Mutational analysis of a minibinder against an NAD(P)-dependent oxidoreductase

The target is an NAD(P)-dependent oxidoreductase from an unclassified Cryobacterium, possibly a single domain of the enzyme. Its site spans a helix near the N terminus, a largely nonpolar set of strands and the adjoining loops.

Target sequence: MNVGVIAAGRIGRAVLRRLAPFDVHLHYTDKNRLSPEIERELGLTVHPDAASLVRAVDVVSIHAPLHPQTHHLFDDALISSMKRGSYIVNTARAEITDRDAIVRALKSAQIAGYAGDVWYP

The 72-residue binder meets this site with two helices and a short C-terminal strand.

Starting sequence: DNDSKYDKVKILKTIILLPIIMMIFFKRNGEGSEKVIKMMRKFRELAKEMYEEIENDDDDDDVDFDLFIILR

Computed backbone of the complex, before any changes:
């Protein structure tokens, strides 16, 4: 099983560290690459962008801030590049995912689930 | 201090949801009960650690845990 995080700042790194005891392969993407020491310690696979990451994982967890480059980062195009039957966990800002794209992907079974702390306003 | 608590809450919410989703994935993909049981044990250990961290730092307002999972 492959699990990836979008953004590895304070929250993303803390999530990765707490997932280390689980028997899963950890992936991340961030504008700023983590040190080789952290990557080795946690067994991380680094990706250059979100598209590379979502093709490789079964579950993606979102920890990016909301700004123009992350608004609707998870649109139809990115979601369609995910492995069929993948899961999205979004405890960041809801608007990082396009609500209608998520609904379409759930209906088509492109994603098997979507979880978080805020549905859309 | 609200920023630190905000980070801890976001981490905790994620660490609740991710293991649940991973266990659902294993169950739906026909993985053996042993993998699910091992994951449940690790989840319990992690949840205990996170709960203790929050309890030790929690001097103020209650934490809001509105979590959801939508499954196909």
């Amino acid at each position: 099983m492959n699990v990836g995080v979008i953004a590895a700042g304070r929250i993303g790194r803390a999530v990765l560290r707490r997932l280390a005891p689980f028997d899963v392969h950890l992936h991340y993407t961030d504008k700023n690459r983590l040190s080789p020491e952290i990557e080795r310690e946690l067994g991380l696979t680094v990706h250059p962008d979100a598209a590379s990451l979502v093709r490789a994982v079964d579950v993606v967890s979102i920890h990016a801030p909301l700004h123009p480059q992350t608004h609707h980062l998870f649109d139809d195009a990115l979601i369609s590049s995910m492995k069929r039957g993948s899961y999205i966990v979004n405890t960041a800002r809801a608007e990082i995912t396009d609500r209608d794209a998520i609904v379409r992907a759930l209906k088509s079974a492109q994603i098997a689930g979507y979880a978080g702390d805020v549905w859309y306003p | 201090d609200n920023d630190s608590k905000y980070d801890k809450v976001k981490i905790l919410k994620t660490i609740i949801l991710l293991p649940i989703i991973m266990m659902i994935f294993f169950k739906r993909n026909g993985e053996g009960s042993e993998k699910v049981i091992k994951m449940m044990r690790k989840f319990r250990e992690l949840a205990k650690e996170m709960y203790e961290e929050i309890e030790n730092d929690d001097d103020d307002d209650d934490v809001d845990f509105d979590l959801f999972i939508i499954l196909r």

All structures, and the direction of every change in binding, come from computation and have not been checked by experiment. Each round modifies the current lead, initially the starting design. Mutated residues belong to the binder, and the partners they touch belong to the target.

Round 1 tests Leu17Glu + Ile21Glu in the first helix, where Leu17 rests on target Val89, Ala115 and Gly116, and Ile21 on Val59, Tyr87 and Ala115. The pair is computed to be strongly unfavorable. No reliable bound arrangement emerges, plausibly because burying two carboxylates against nonpolar strands is costly.

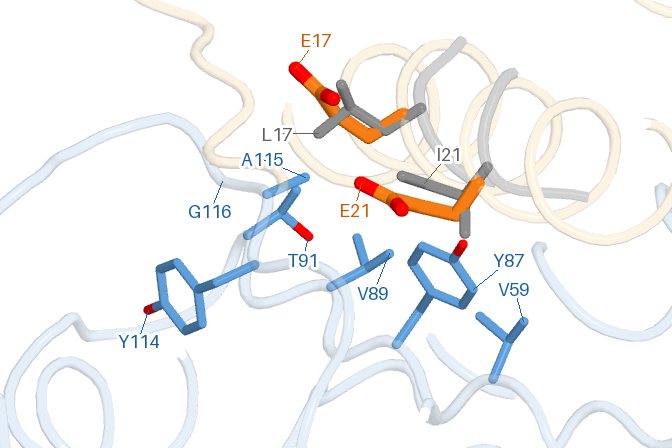
Leu17Glu + Ile21Glu near target Val59, Tyr87, Val89 and Ala115, with old side chains gray, new ones orange and target residues blue. Throughout, dashed lines are the polar contacts of just the one model drawn; the discussion ignores those that don't recur across predictions.

Round 2 places Leu71Pro in the strand, where leucine only grazes target Tyr87, Ala112 and Gly113. The computed effect is unfavorable. Proline still brushes the last two, but binder Arg72 loses its packing against Leu106. Proline's constrained backbone probably suits the strand poorly.

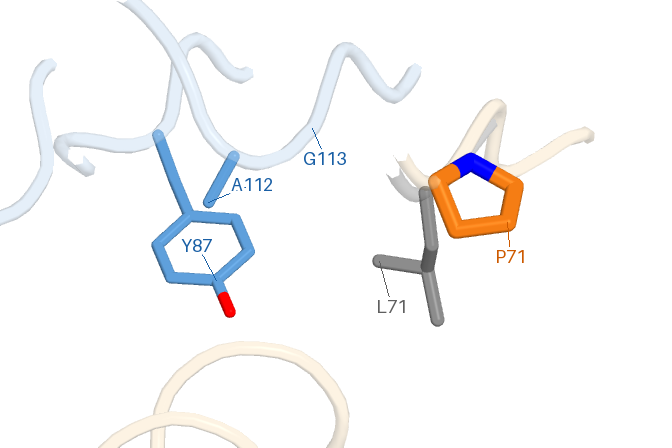
Leu71Pro beside target Tyr87, Ala112 and Gly113.

Round 3 combines two loop mutations, Asp3Leu + Leu67Ile. Asp3 has no stable partner, while Leu67 lies against target Asp117. The combination is computed to be favorable and becomes the current lead. Leu3 now leans on Arg10, and Ile67 only skims Gly116 and Asp117. New packing along the arginine side chain may explain the gain, although neither mutation is tested alone.

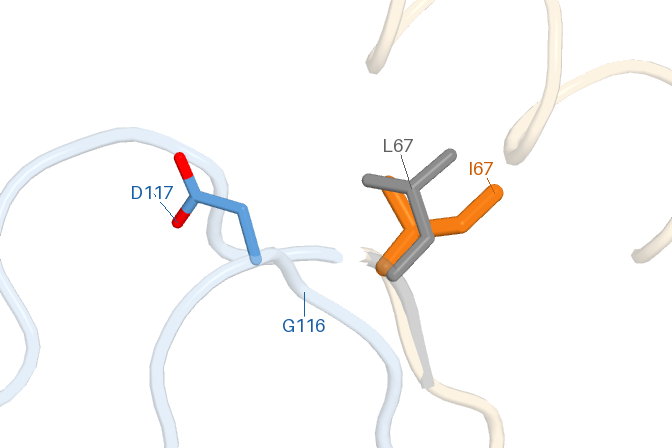
Leu67Ile beside target Gly116 and Asp117.

Round 4 introduces Phe43Trp + Phe68Leu. Phe43, in the second helix, lightly contacts target Phe22, while Phe68, in the strand, lies along Tyr114 through Trp119. The change is computed to be unfavorable. Trp43 sits against Phe22, and Leu68 keeps the backbone hydrogen bond to Gly116 but packs only against Val118 and Trp119. Reduced coverage may contribute, though the bulky tryptophan could equally be responsible.

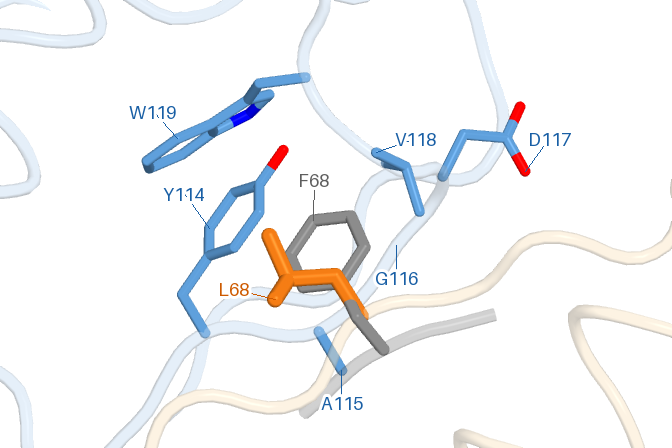
Phe68Leu along target Tyr114 through Trp119.

Round 5 examines Thr14Ala + Ile70Ala. In the first helix, Thr14 touches target Val15 and His63 and hydrogen bonds to Thr91. In the strand, Ile70 touches Trp119 and pairs with the Tyr114 backbone. Together the mutations are computed to be unfavorable. Ala14 hardly reaches its partners and Ala70 retains only the backbone bond, suggesting that alanine is too small at one or both positions.

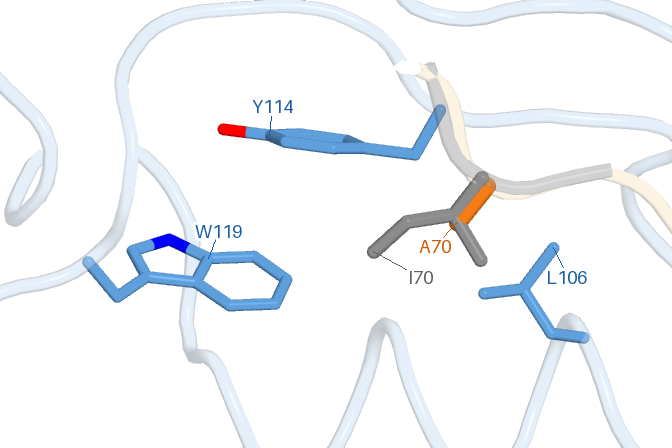
Ile70Ala with target Leu106, Tyr114 and Trp119.

In round 6 the mutations are Leu46Glu + Phe68Glu. Leu46, in the second helix, contacts target Arg18 and Phe22, and Phe68 covers Tyr114 through Trp119. The computed result is neutral, and the current lead stays. Glu46 leaves Phe22 but forms a salt bridge with Arg18, while Glu68 keeps only Val118 and the Gly116 backbone bond. The new charge pair may offset the lost packing.

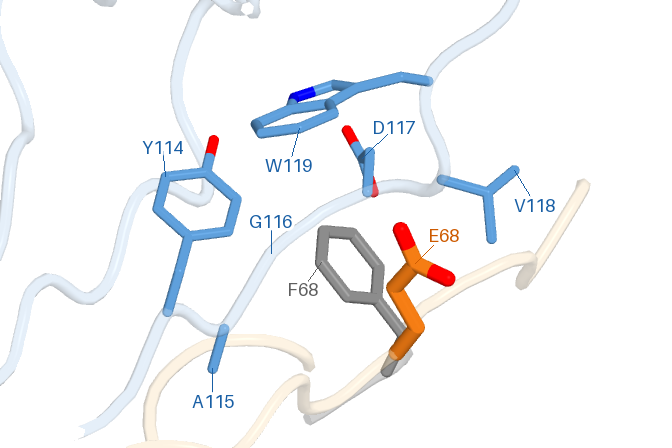
Phe68Glu along target Tyr114 through Trp119.

Round 7 makes Ile24His, at a first-helix position that rests against target Tyr87. This mutation is computed to be strongly favorable and joins the current lead. Histidine preserves the packing and adds a hydrogen bond to Tyr87. Nearby, the backbone of binder Phe25 gains a bond to the same tyrosine, and binder Arg28 gains one to the Gly85 backbone. A polar ring probably suits tyrosine, which offers both a flat face and a hydroxyl, enough to outweigh some packing lost by binder Leu18 and Met22.

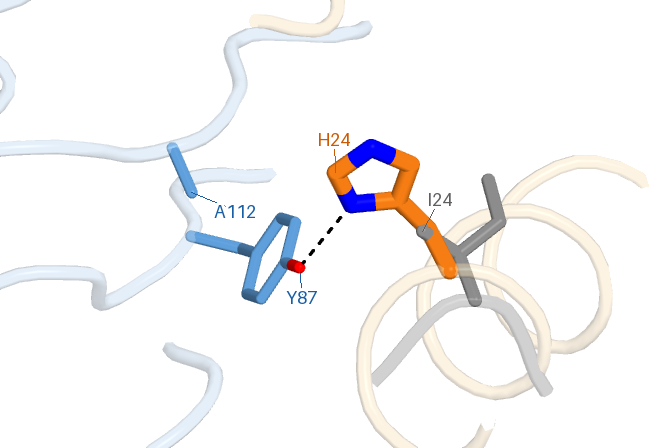
Ile24His with target Tyr87 and Ala112.

Round 8 tests Leu46Gln, replacing the leucine that lies on target Arg18 and Phe22. The outcome is computed to be unfavorable. Glutamine stays against Arg18 and hydrogen bonds to its backbone, but gives up Phe22. Unlike glutamate, it has no salt bridge to offer, so the loss may go uncompensated.

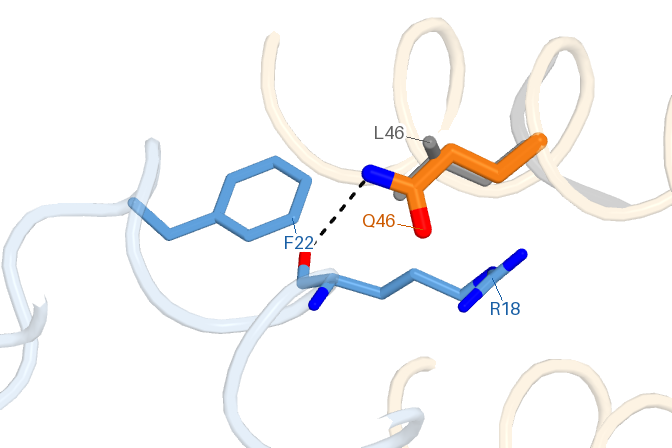
Leu46Gln beside target Arg18 and Phe22.

Round 9 applies Ile21Leu + Phe68Asn. Ile21 now touches target Val59 and Tyr87, and Phe68 still spans Tyr114 through Trp119. This pair is computed to be unfavorable. Leu21 trades Val59 for Val89 and Ala115, while Asn68 holds only the backbone bond to Gly116. The likelier cause is the loss of all packing at position 68, with no new salt bridge to balance it.

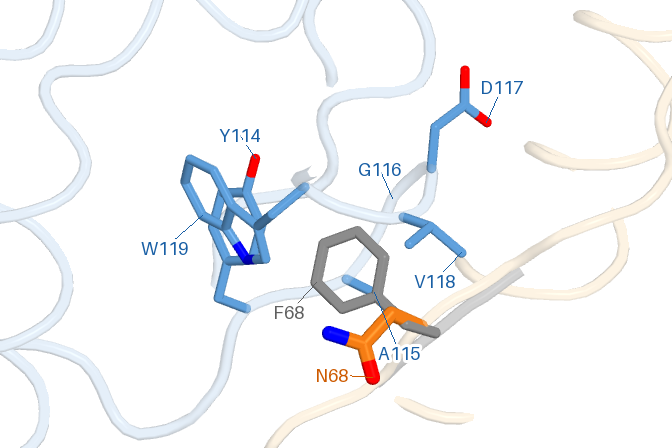
Phe68Asn along target Tyr114 through Trp119.

Round 10 changes the C terminus with Arg72Asn. Arg72 contacts target Leu106, Ala109 and Ala112 and hydrogen bonds to the backbones of Leu106 and Ala112. Predicted binding is essentially unchanged, and the mutation is not kept. Asparagine packs less but preserves both bonds and adds one to the Ile111 backbone, which suggests that a long, charged side chain is dispensable here.

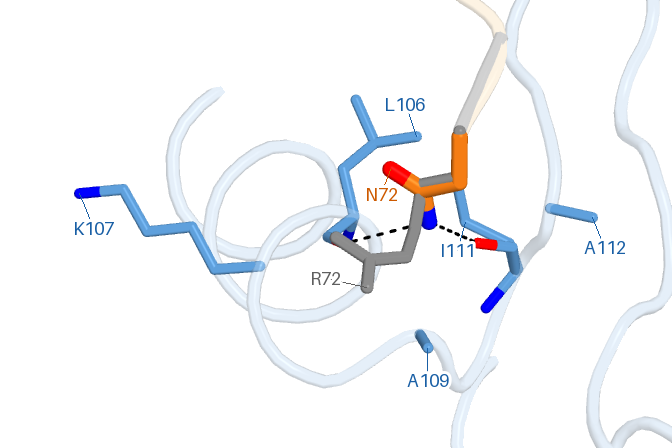
Arg72Asn near target Leu106, Ala109, Ile111 and Ala112.

Round 11 tests Asp7Glu + Ile21Leu in the first helix. Asp7 forms a salt bridge with target Arg10 and touches Ile11, while Ile21 meets Val59 and Tyr87. The pair is computed to be neutral and is set aside. Glu7 keeps both partners, and Leu21 again shifts toward Val89 and Ala115. Each mutation conserves the original chemistry, which probably explains the tolerance.

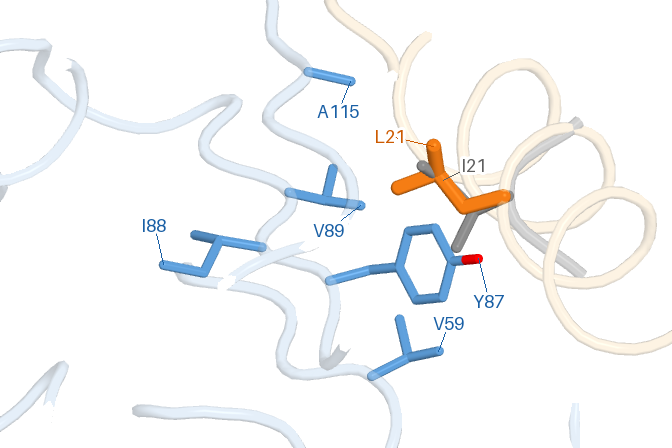
Ile21Leu among target Val59, Tyr87, Val89 and Ala115.

Round 12 introduces Leu17Arg where leucine sits on target Val89, Ala115 and Gly116. The computed effect is strongly unfavorable. Arginine gains a salt bridge with Asp117 and a hydrogen bond to the Gly116 backbone, but loses Val89. Taken with round 1, this suggests that the nonpolar patch resists charge of either sign, even when that charge finds a partner.

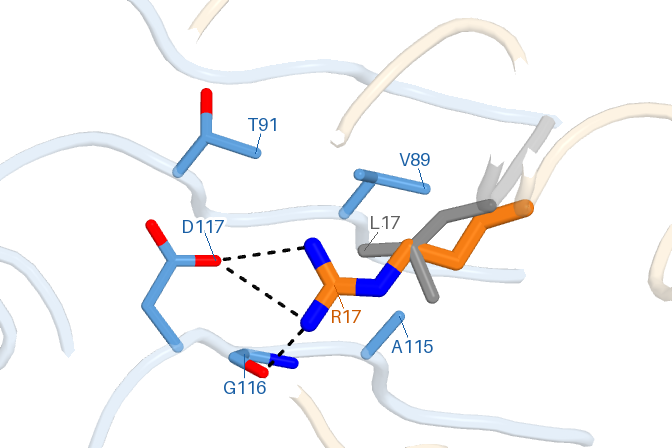
Leu17Arg with target Val89, Ala115, Gly116 and Asp117.

In round 13, Ile70Trp replaces a strand residue now touching target Leu106 and Trp119. It is computed to make little difference and is not retained. Tryptophan keeps Leu106 and the Tyr114 backbone bond and exchanges Trp119 for Val103, while binder Phe68 loses part of its packing. The gains and losses appear to cancel.

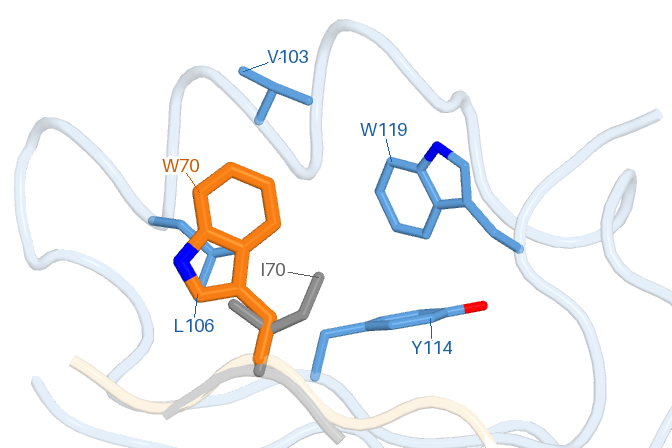
Ile70Trp among target Val103, Leu106, Tyr114 and Trp119.

Round 14 takes Asp7Glu alone, at the position facing target Arg10 and Ile11. The computed outcome is neutral, leaving the current lead in place. Glutamate maintains the salt bridge and adds packing against Arg10, while binder Asp1 loses its bridge to Arg13. Either acid seems able to serve.

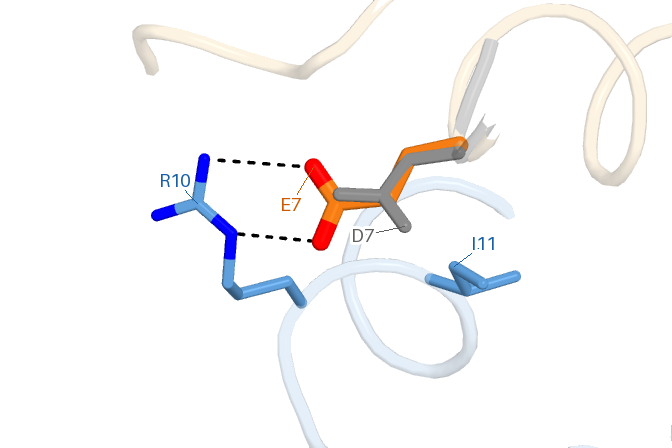
Asp7Glu beside target Arg10 and Ile11.

Round 15 examines Ile21Leu + Lys42Arg. Ile21 contacts target Val59 and Tyr87, and Lys42, in the second helix, lies against Phe22. Computed binding stays about level, and neither mutation is adopted. Leu21 reaches Tyr87, Val89 and Ala115, and Arg42 remains on Phe22, presumably because its aliphatic stem does the same work as that of lysine.

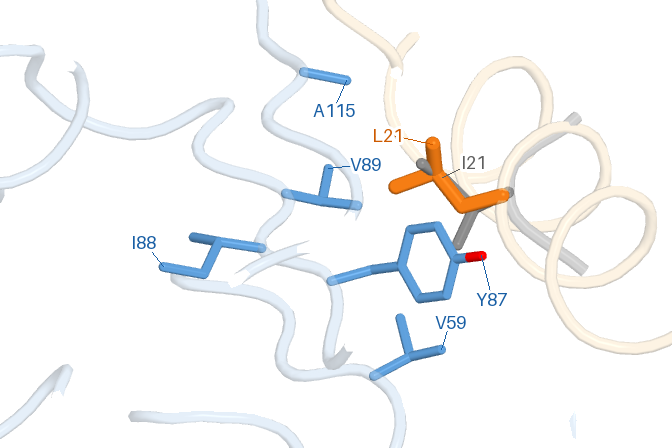
Ile21Leu near target Val59, Tyr87, Val89 and Ala115.

Round 16 combines Ile21Leu + Arg72Asn, altering the residue on target Val59 and Tyr87 and the one on Leu106, Ala109 and Ala112. The combination is computed to be neutral and is not carried forward. Leu21 repeats its shift, and Asn72 holds the bonds to Leu106 and Ala112. The repeated tolerance of Leu21 points to Phe68Asn as the probable liability in round 9.

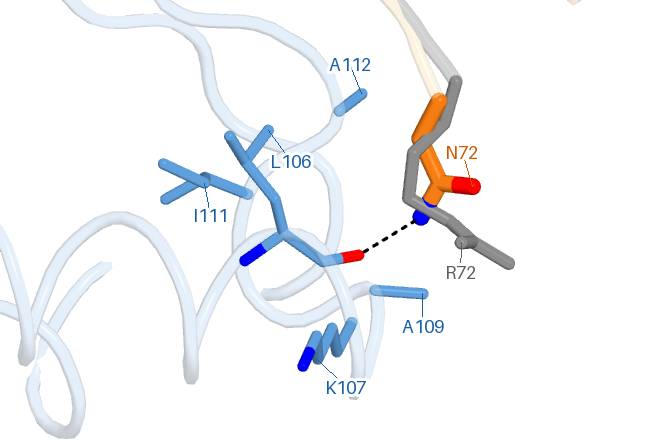
Arg72Asn with target Leu106, Ala109 and Ala112.

The best design overall is the lead from round 7, which carries Asp3Leu + Ile24His + Leu67Ile and is predicted to bind far better than the starting design.

Final sequence: DNLSKYDKVKILKTIILLPIIMMHFFKRNGEGSEKVIKMMRKFRELAKEMYEEIENDDDDDDVDFDIFIILR

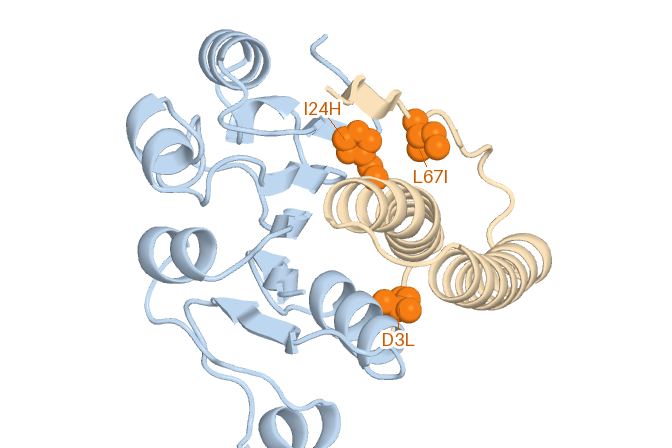
The final complex, with the target pale blue, the binder pale orange and the side chains of Leu3, His24 and Ile67 as orange spheres.

The predictions favor a binder whose first helix lays nonpolar side chains on the target's strands, with leucine at position 17 and isoleucine or leucine at 21. The clearest gain comes from histidine at 24, which both packs and hydrogen bonds with target Tyr87. The favored design also has threonine at 14 for target Thr91, an acid at 7 for Arg10, and leucine at 46 across Arg18 and Phe22. Binder Leu3 and Ile67 are supported only as a pair.

In the binder's strand, the predictions favor backbone pairing with target Tyr114 and Gly116, supported by phenylalanine at 68 and a large nonpolar residue at 70, although the evidence against smaller residues comes from paired mutations. Positions 42 and 72 tolerate the replacements tried. The changes to avoid are charge on the central nonpolar patch, above all at 17, proline at 71, and mutations that give up packing without a compensating interaction.